Engineer: The target is the bacterial teichuronic acid biosynthesis glycosyltransferase TuaG: MGDHDKSPDVSIITPVFNATPHLEETLNSVLAQSSPDWEHILIDDGSQDGSAAIIKRYAASDSRITLIRLEKNAGAAVARNAGIEAAKGRFIAFLDSDDLWLPEKLSAQVAFMESTGAALSYTGYEVMKEDGERTGEVSTAAASLSYRDMLRYNQIGCLTAMYDTRQVGKVYMPELRKRQDYALWLRILRQTGTARGLDQVLALYRQRSGSISRNKLDLIRYHWRLFREFEELSVARSAYYLAWNILGRLVKK

The starting nanobody is: QWQLVESGGGLVQAGGSLRLSCTASGFTRRIYGMGWYRQTAGNEREWVAWIFRRGGTNYADSVKGRFTISRDNAKNTVYLQMNSLKPEDTAVYYCAALSPEPGTKEIDLYWGQGTPVTVSS

Co-folded model of the target and the binder:
């Protein structure tokens, strides 16, 4: 039983918007973590379903769970930034409301970051079907990723990422409606140069029909804005990395 | 007792500017962020801009490049500089603050009374 006033090791940020189909599974995967030293901050971004009621019920039985209510949808970036602002943990980790963590995720990744000194880390994950059936399809974690590696395409799954606020401070999601997680990794990498991968499957990514990023022209526009406005790359470099991002999506089927 | 007091609204011609302010007082818990929402007659409130205690900002697409949110932490005051105003910006503008609800594990929005803005063509 931990101290009430002690800061947790990890603050877990979960944006929530109409998440009732899977939200309890996600909450239960955090409760099942072998490490007890976390807080879970769930940000209800104006849900119209029973999501807030579910979170309230869990928070009533576990003091490590906090609900932030935004009442009107402002988008995942605003929701995640509210969670980051409220976070008290040394490490900040991200978990979407339909994804799962395996029991060892926090203990293994914190130990990895402490032993390597990494300011940003990521892990492997397995894909599961919408109904929760595991597919066996695994995304492995490269041992290290540079800023340049990441400009070519996003190689860090949001559900696997953890960063160290002692080394980089609190770093917020940029004002980008889509690809804000990729933008955050790039922003951290500008400070640190590299990120470190723990090549162990520690998370389950849920496939959903109707994903946010279905419109290819929108994705091109968001990547261009990312490179030009947030990373301040030249027109030539932005076009170069945009071409890499398009190519990488074709290869990564 | 907590209070959110808006000011700076009024009537302005299209293309003009207004500066809204909102001062928070009487909160017993930390304010994690403050922001602005707006509401036209017969519609739901919509989010406009947000600024977090540590300075991060976010804007709705409809106002990016025209509106700027800023804060004075010493006065617990946020400002919304609204430039290049359009008739579509006509609304009642509400200040909101994000703060813990005493006696719970919830962090909720608290609302001001609203300040009307009219942009004439």
């Amino acid at each position: 039983m931990g101290d009430h006033d002690k800061s947790p090791d990890v603050s877990i940020i979960t944006p929530v918007f109409n998440a009732t189909p899977h939200l309890e599974e996600t909450l239960n995967s955090v409760l099942a973590q072998s490490s007890p030293d976390w807080e879970h901050i769930l940000i209800d971004d104006g849900s119209q379903d029973g999501s807030a009621a579910i979170i309230k019920r869990y928070a009533a039985s576990d003091s490590r769970i906090t609900l932030i209510r935004l009442e009107k949808n402002a988008g995942a970036a605003v929701a995640r930034n509210a969670g980051i602002e409220a976070a008290k943990g040394r490490f900040i980790a991200f978990l979407d409301s339909d994804d799962l963590w395996l029991p060892e995720k926090l203990s293994a990744q914190v130990a990895f970051m402490e032993s390597t000194g990494a300011a940003l880390s990521y892990t492997g994950y397995e894909v599961m079907k919408e109904d929760g059936e595991r597919t066996g399809e695994v995304s492995t974690a490269a041992a290290s990723l540079s800023y340049r590696d990441m400009l070519r395409y996003n190689q860090i799954g949001c559900l696997t990422a953890m960063y160290d606020t002692r080394q980089v401070g609190k770093v917020y999601m940029p004002e980008l409606r889509k690809r804000q997680d990729y933008a955050l990794w790039l922003r951290i990498l500008r400070q640190t140069g590299t990120a470190r991968g723990l090549d162990q499957v520690l998370a389950l990514y849920r496939q959903r029909s109707g994903s946010i990023s279905r419109n290819k022209l929108d994705l091109i526009r968001y990547h261009w804005r990312l490179f030009r406005e947030f990373e301040e790359l030249s027109v030539a470099r932005s076009a170069y990395y945009l071409a890499w991002n398009i190519l990488g999506r074709l290869v990564k089927k | 007792q907590w209070q959110l007091v808006e000011s700076g609204g009024g009537l302005v011609q299209a293309g003009g500017s207004l500066r809204l302010s909102c001062t928070a007082s009487g909160f017993t818990r930390r304010i994690y962020g403050m922001g602005w929402y707006r509401q036209t007659a017969g519609n739901e409130r919509e989010w406009v801009a947000w600024i977090f205690r540590r300075g991060g900002t976010n804007y709705a697409d409809s106002v990016k490049g025209r509106f700027t949110i800023s804060r004075d932490n010493a006065k617990n005051t946020v400002y919304l500089q609204m430039n290049s105003l359009k008739p579509e910006d006509t609304a009642v503008y509400y200040c909101a603050a994000l703060s813990p609800e005493p006696g719970t594990k919830e962090i909720d929005l608290y609302w001001g009374q609203g300040t009307p803005v009219t942009v004439s063509s």

Analyst: All structures and binding outcomes here are computed predictions, not measurements.

Engineer: What does K105→V do? In the binder's CDR3, K105 touches target S63, hydrogen bonds to its backbone, and pairs backbones with target L67.

Analyst: The mutant scores far below the starting design, our reference, and has no reliable binding pose. Valine cannot make lysine's side-chain hydrogen bond, which may help anchor the loop.

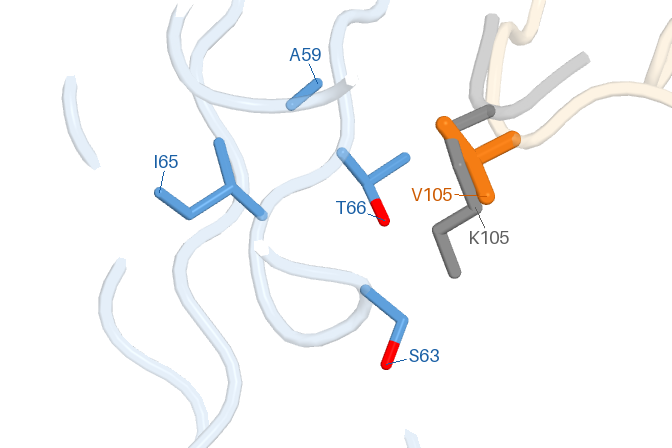
K105→V near target S63, I65 and T66, with the old side chain gray, the new one orange and target residues blue. Dashes in these pictures mark polar contacts in a single prediction; the text follows the consensus of the predictions, so the two can differ.

Engineer: And L109→Y, where the CDR3 leucine rests against target L70 and E71?

Analyst: Predicted affinity falls sharply, and the model cannot place the binder with confidence. The ring is probably too bulky here.

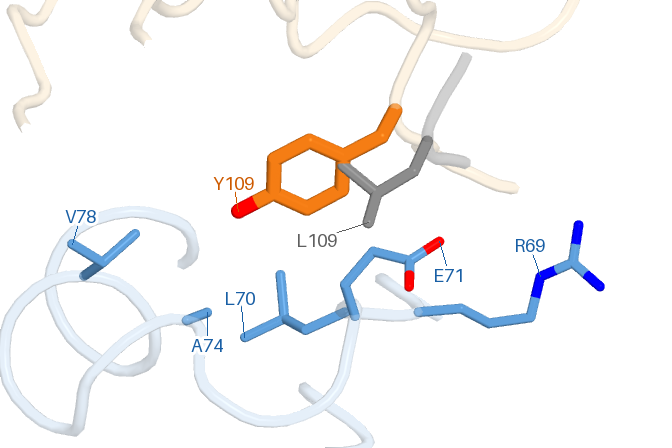
L109→Y beside target R69, L70 and E71.

Engineer: In CDR2, F52 lies against the target helix at N81, A82 and E85. What about F52→H?

Analyst: By the model, it is much less likely to bind, with no settled pose. A smaller, more polar ring may cover that helix poorly.

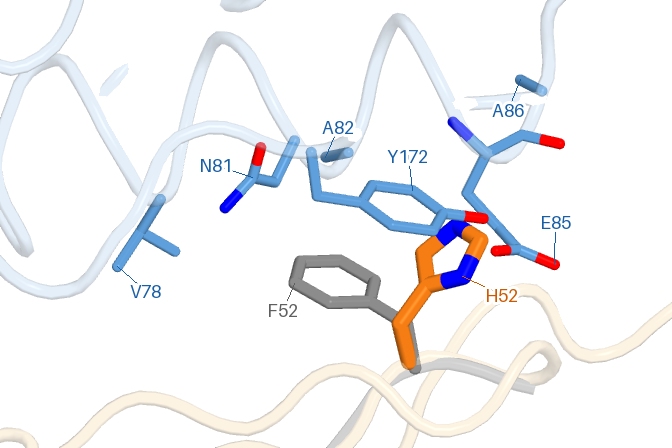
F52→H laid onto the reference pose, near target N81, A82 and E85.

Engineer: Suppose that same helix contact goes to methionine, F52→M?

Analyst: This also underperforms badly in silico, leaving the pose uncertain. Hydrophobicity alone seems insufficient; the flat, rigid phenyl ring probably matters.

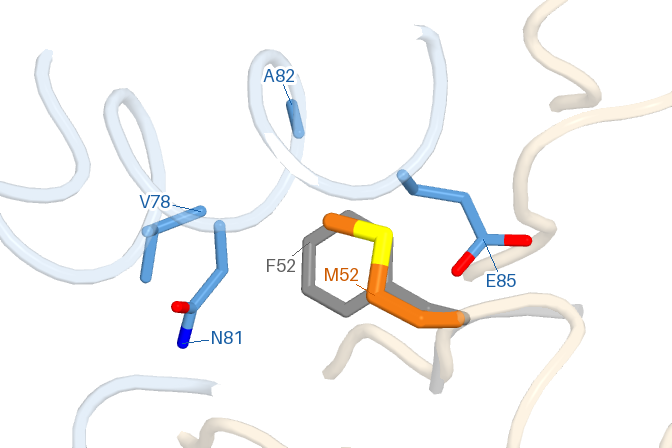
F52→M with target V78, N81, A82 and E85.

Engineer: N58 in CDR2 touches target V78. How does N58→Q fare?

Analyst: It scores below the reference. Glutamine keeps V78 and also reaches target E175, so the contacts don't explain the drop.

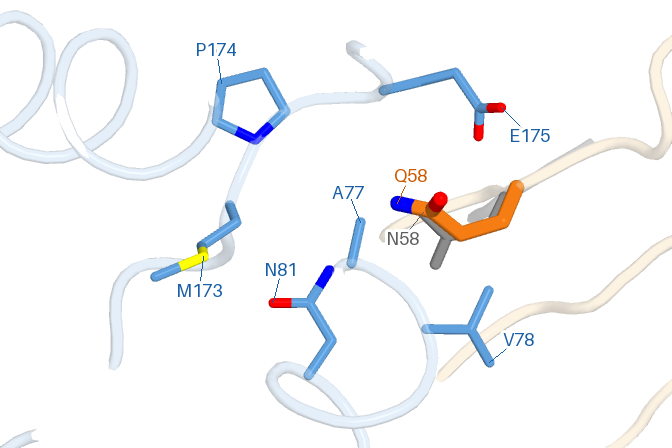
N58→Q near target V78 and E175.

Engineer: Binder I107 packs against target T66 and I68, while its backbone hydrogen bonds to L67 and R69. What happens with I107→W?

Analyst: Predicted affinity falls. Tryptophan retains the backbone bonds and I68, but trades T66 for target A86. The large ring may fit the target strand less neatly than isoleucine.

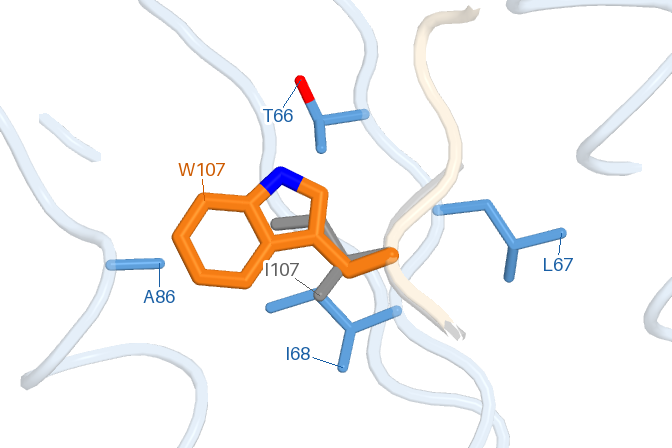
I107→W with target T66, L67, I68 and A86.

Engineer: And a charge against that same strand, I107→E?

Analyst: That mutant scores far below the reference, with no trustworthy pose. Burying a carboxylate beside target I68 is likely costly, because it must shed water.

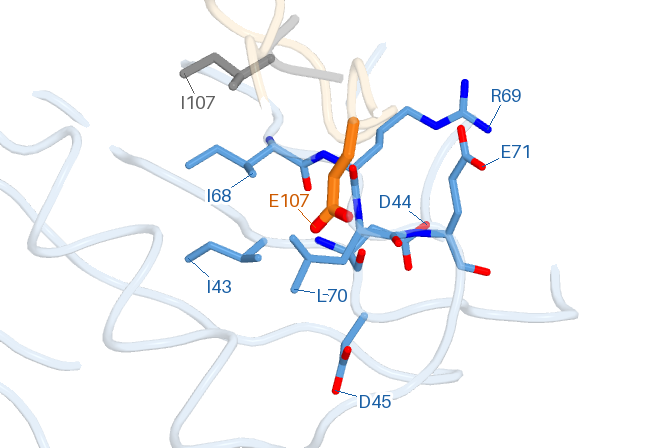
I107→E laid onto the reference pose, near target I68, R69 and L70.

Engineer: Back at the binder's contact with target N81, A82 and E85, what does F52→N give?

Analyst: A steep fall in predicted affinity, and no convincing placement. Together with histidine and methionine, asparagine suggests this spot needs a side chain both aromatic and nonpolar.

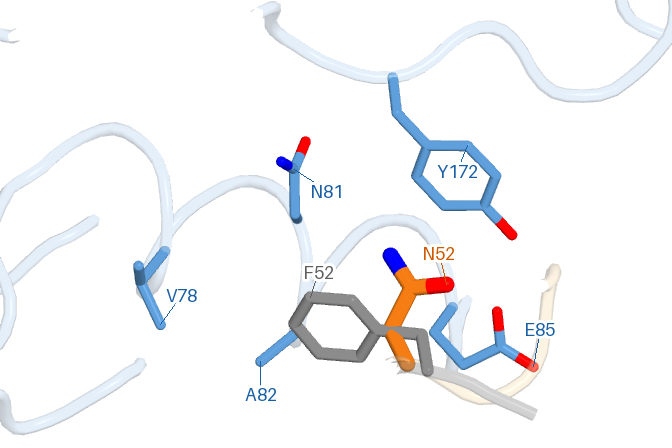
F52→N laid onto the reference pose, beside target N81, A82 and E85.

Engineer: Binder E106 forms a salt bridge with target K56 and touches L67. What about E106→I?

Analyst: It outperforms the reference in silico and takes its place. Isoleucine packs against K56, and binder D108 gains packing and a salt bridge with target R69. The branched side chain may suit lysine's hydrocarbon stem while settling the loop so that D108 can engage.

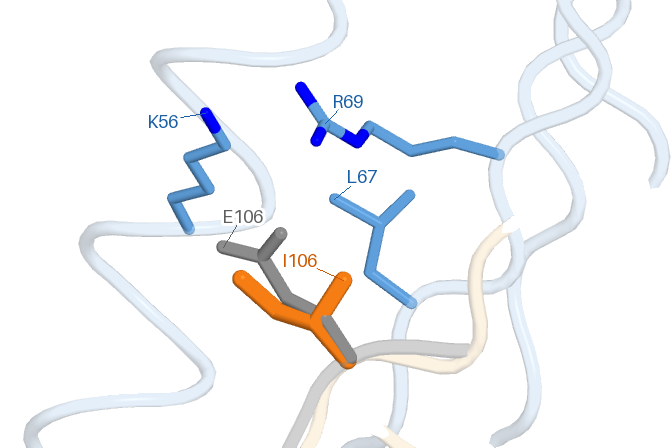
E106→I with target K56, L67 and R69.

Engineer: With I106 carried forward, binder K105 touches target S63 and I65 and keeps its hydrogen bonds. How does K105→I compare?

Analyst: It is less likely to bind, by the model. Backbone pairing with target L67 survives, but the side chain touches target A59 instead. As with valine, losing the hydrogen bond to S63 is a plausible cause.

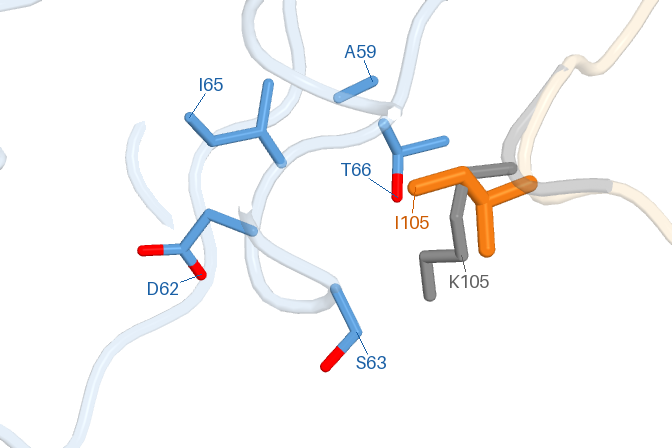
K105→I near target A59, S63 and I65.

Engineer: Binder N58 now touches target V78 and E175. What does N58→K do?

Analyst: The mutant underperforms in silico, despite keeping both contacts and adding hydrogen bonds to the backbone of target M173 and P174. Elsewhere, binder K105 stops packing against target S63. Since glutamine also scores lower, a short side chain may simply fit better.

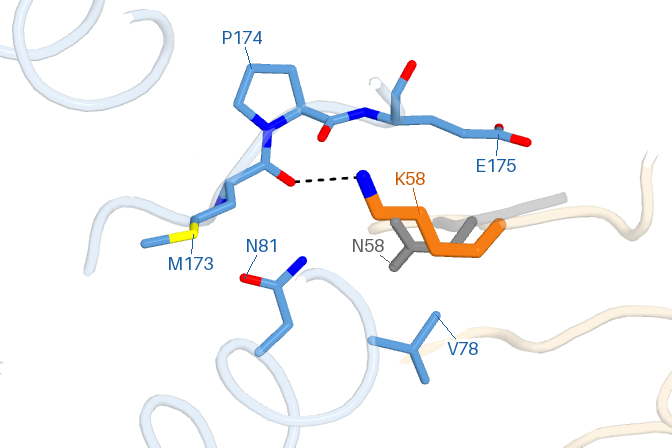
N58→K with target V78, M173, P174 and E175.

Engineer: In CDR1, Y32 lies over target E85 and A86. And Y32→R?

Analyst: Predicted affinity falls a long way. Arginine only grazes those residues, and binder R54 loses its contact with target Y172. Ring packing seems to count for more than a positive charge near E85.

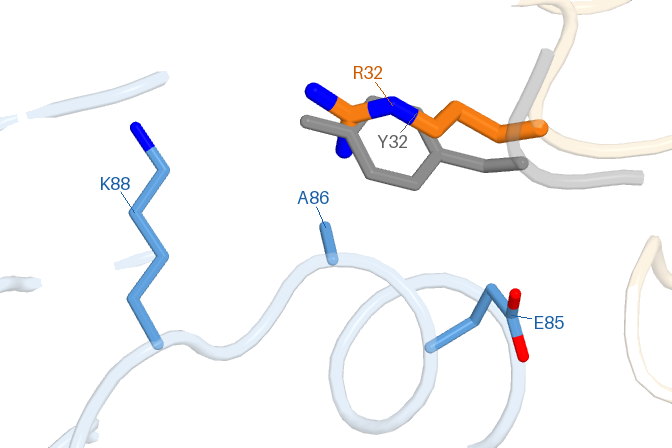
Y32→R beside target E85, A86 and K88.

Engineer: G56 in CDR2 makes no consistent contact with the target. What comes of G56→V?

Analyst: It scores above the reference, so V56 is carried forward alongside I106. Valine meets target Y172, probably adding nonpolar packing where glycine has no side chain to offer.

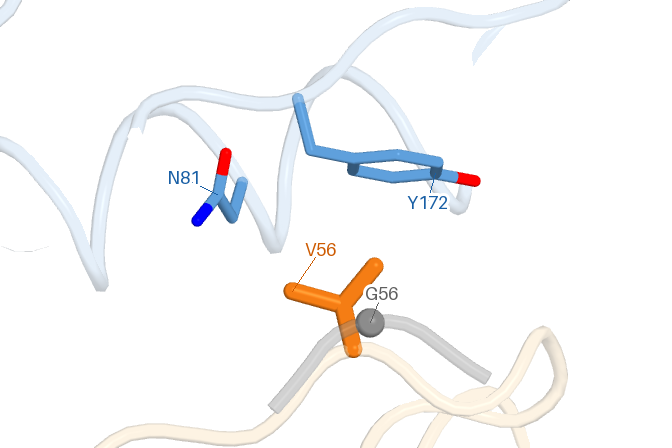
G56→V near target N81 and Y172.

Engineer: Binder I106 leans on target K56. How about I106→Q?

Analyst: By the model, binding becomes less likely. Glutamine touches target L67 instead, and binder D108 loses its packing and salt bridge with target R69. That supports the idea that isoleucine helps partly by positioning the loop.

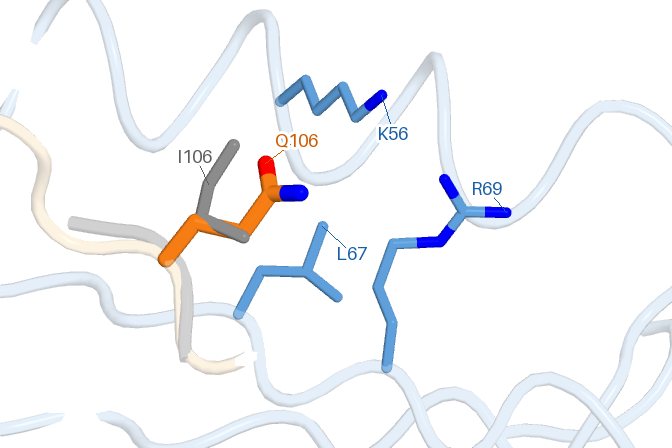
I106→Q with target K56, L67 and R69.

Engineer: What if Y32→A removes the binder's ring from target E85 and A86?

Analyst: It underperforms the reference in silico. Alanine makes only glancing contact with E85, which again points to the value of tyrosine's broad surface.

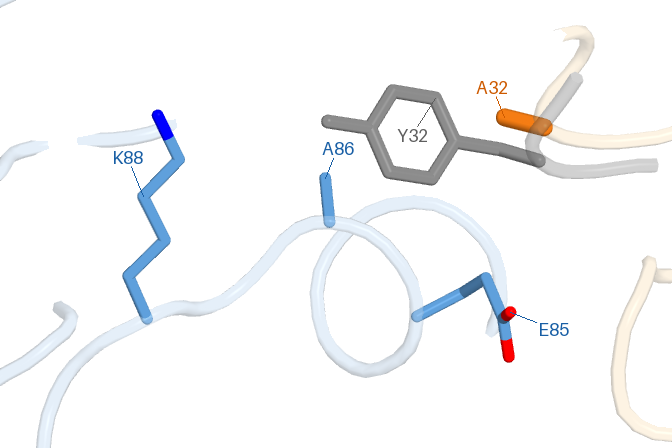
Y32→A beside target E85, A86 and K88.

Engineer: Binder L109 still sits against target L70 and E71. What does L109→T do?

Analyst: Predicted affinity rises, and this mutant becomes the reference. T109 pairs backbones with target R69, and its hydroxyl hydrogen bonds to the backbone of R69 and L70. Binder I106 gains contact with target L67, while binder K105 loses its packing against S63. A small polar side chain probably lets the chains draw close, as bulky tyrosine would not.

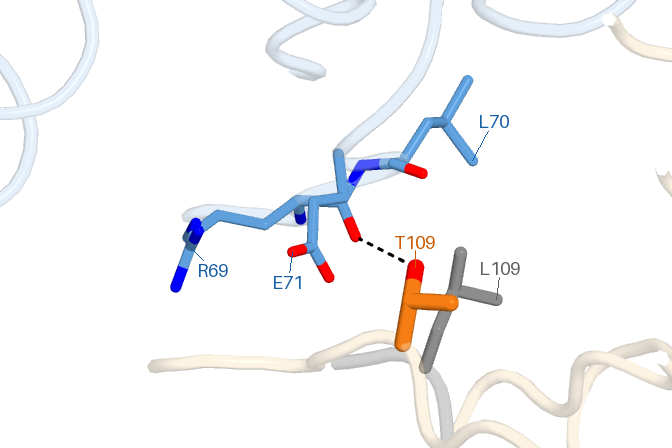
L109→T with target R69, L70 and E71.

Engineer: Which design is best overall?

Analyst: The one combining E106→I, G56→V and L109→T. It scores far above the start and has a confidently predicted interface: QWQLVESGGGLVQAGGSLRLSCTASGFTRRIYGMGWYRQTAGNEREWVAWIFRRGVTNYADSVKGRFTISRDNAKNTVYLQMNSLKPEDTAVYYCAALSPEPGTKIIDTYWGQGTPVTVSS

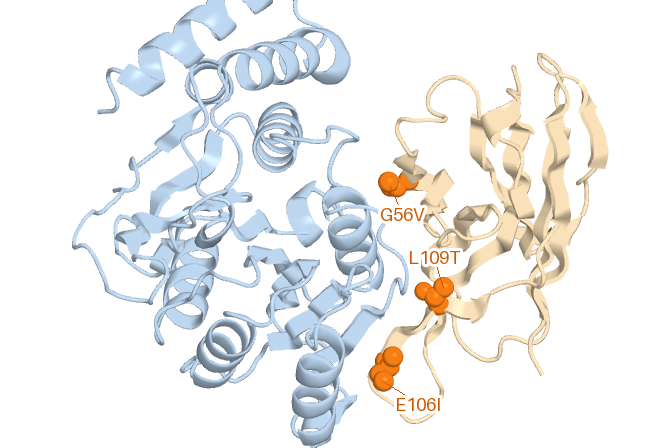
The final complex, with the target pale blue, the binder pale orange and the side chains changed by G56→V, E106→I and L109→T as orange spheres.

Engineer: What does this target want from a binder?

Analyst: The predictions favor a CDR3 that pairs its backbone with target L67 and R69 through positions 105, 107 and 109. Along it, they prefer lysine at 105 to reach the backbone of target S63, isoleucine at 106 and 107 for packing, and a small hydrogen-bonding threonine at 109, with D108 bridging to target R69.

Against the target helix from N81 to A86, they favor aromatic binder residues, F52 and Y32. Nearby, valine at 56 suits target Y172, and a short asparagine at 58 suits target V78. The framework also makes modelled contacts, including E44 with target K72, W47 with target A74 and V78, and D61 with target R177, though no mutation tests them.

The predictions argue against removing the rings at 32 and 52, adding bulk at 107 or 109, lengthening 58, replacing K105 with a branched hydrophobic residue, or putting glutamate at 107. Extra contacts alone do not guarantee higher predicted affinity.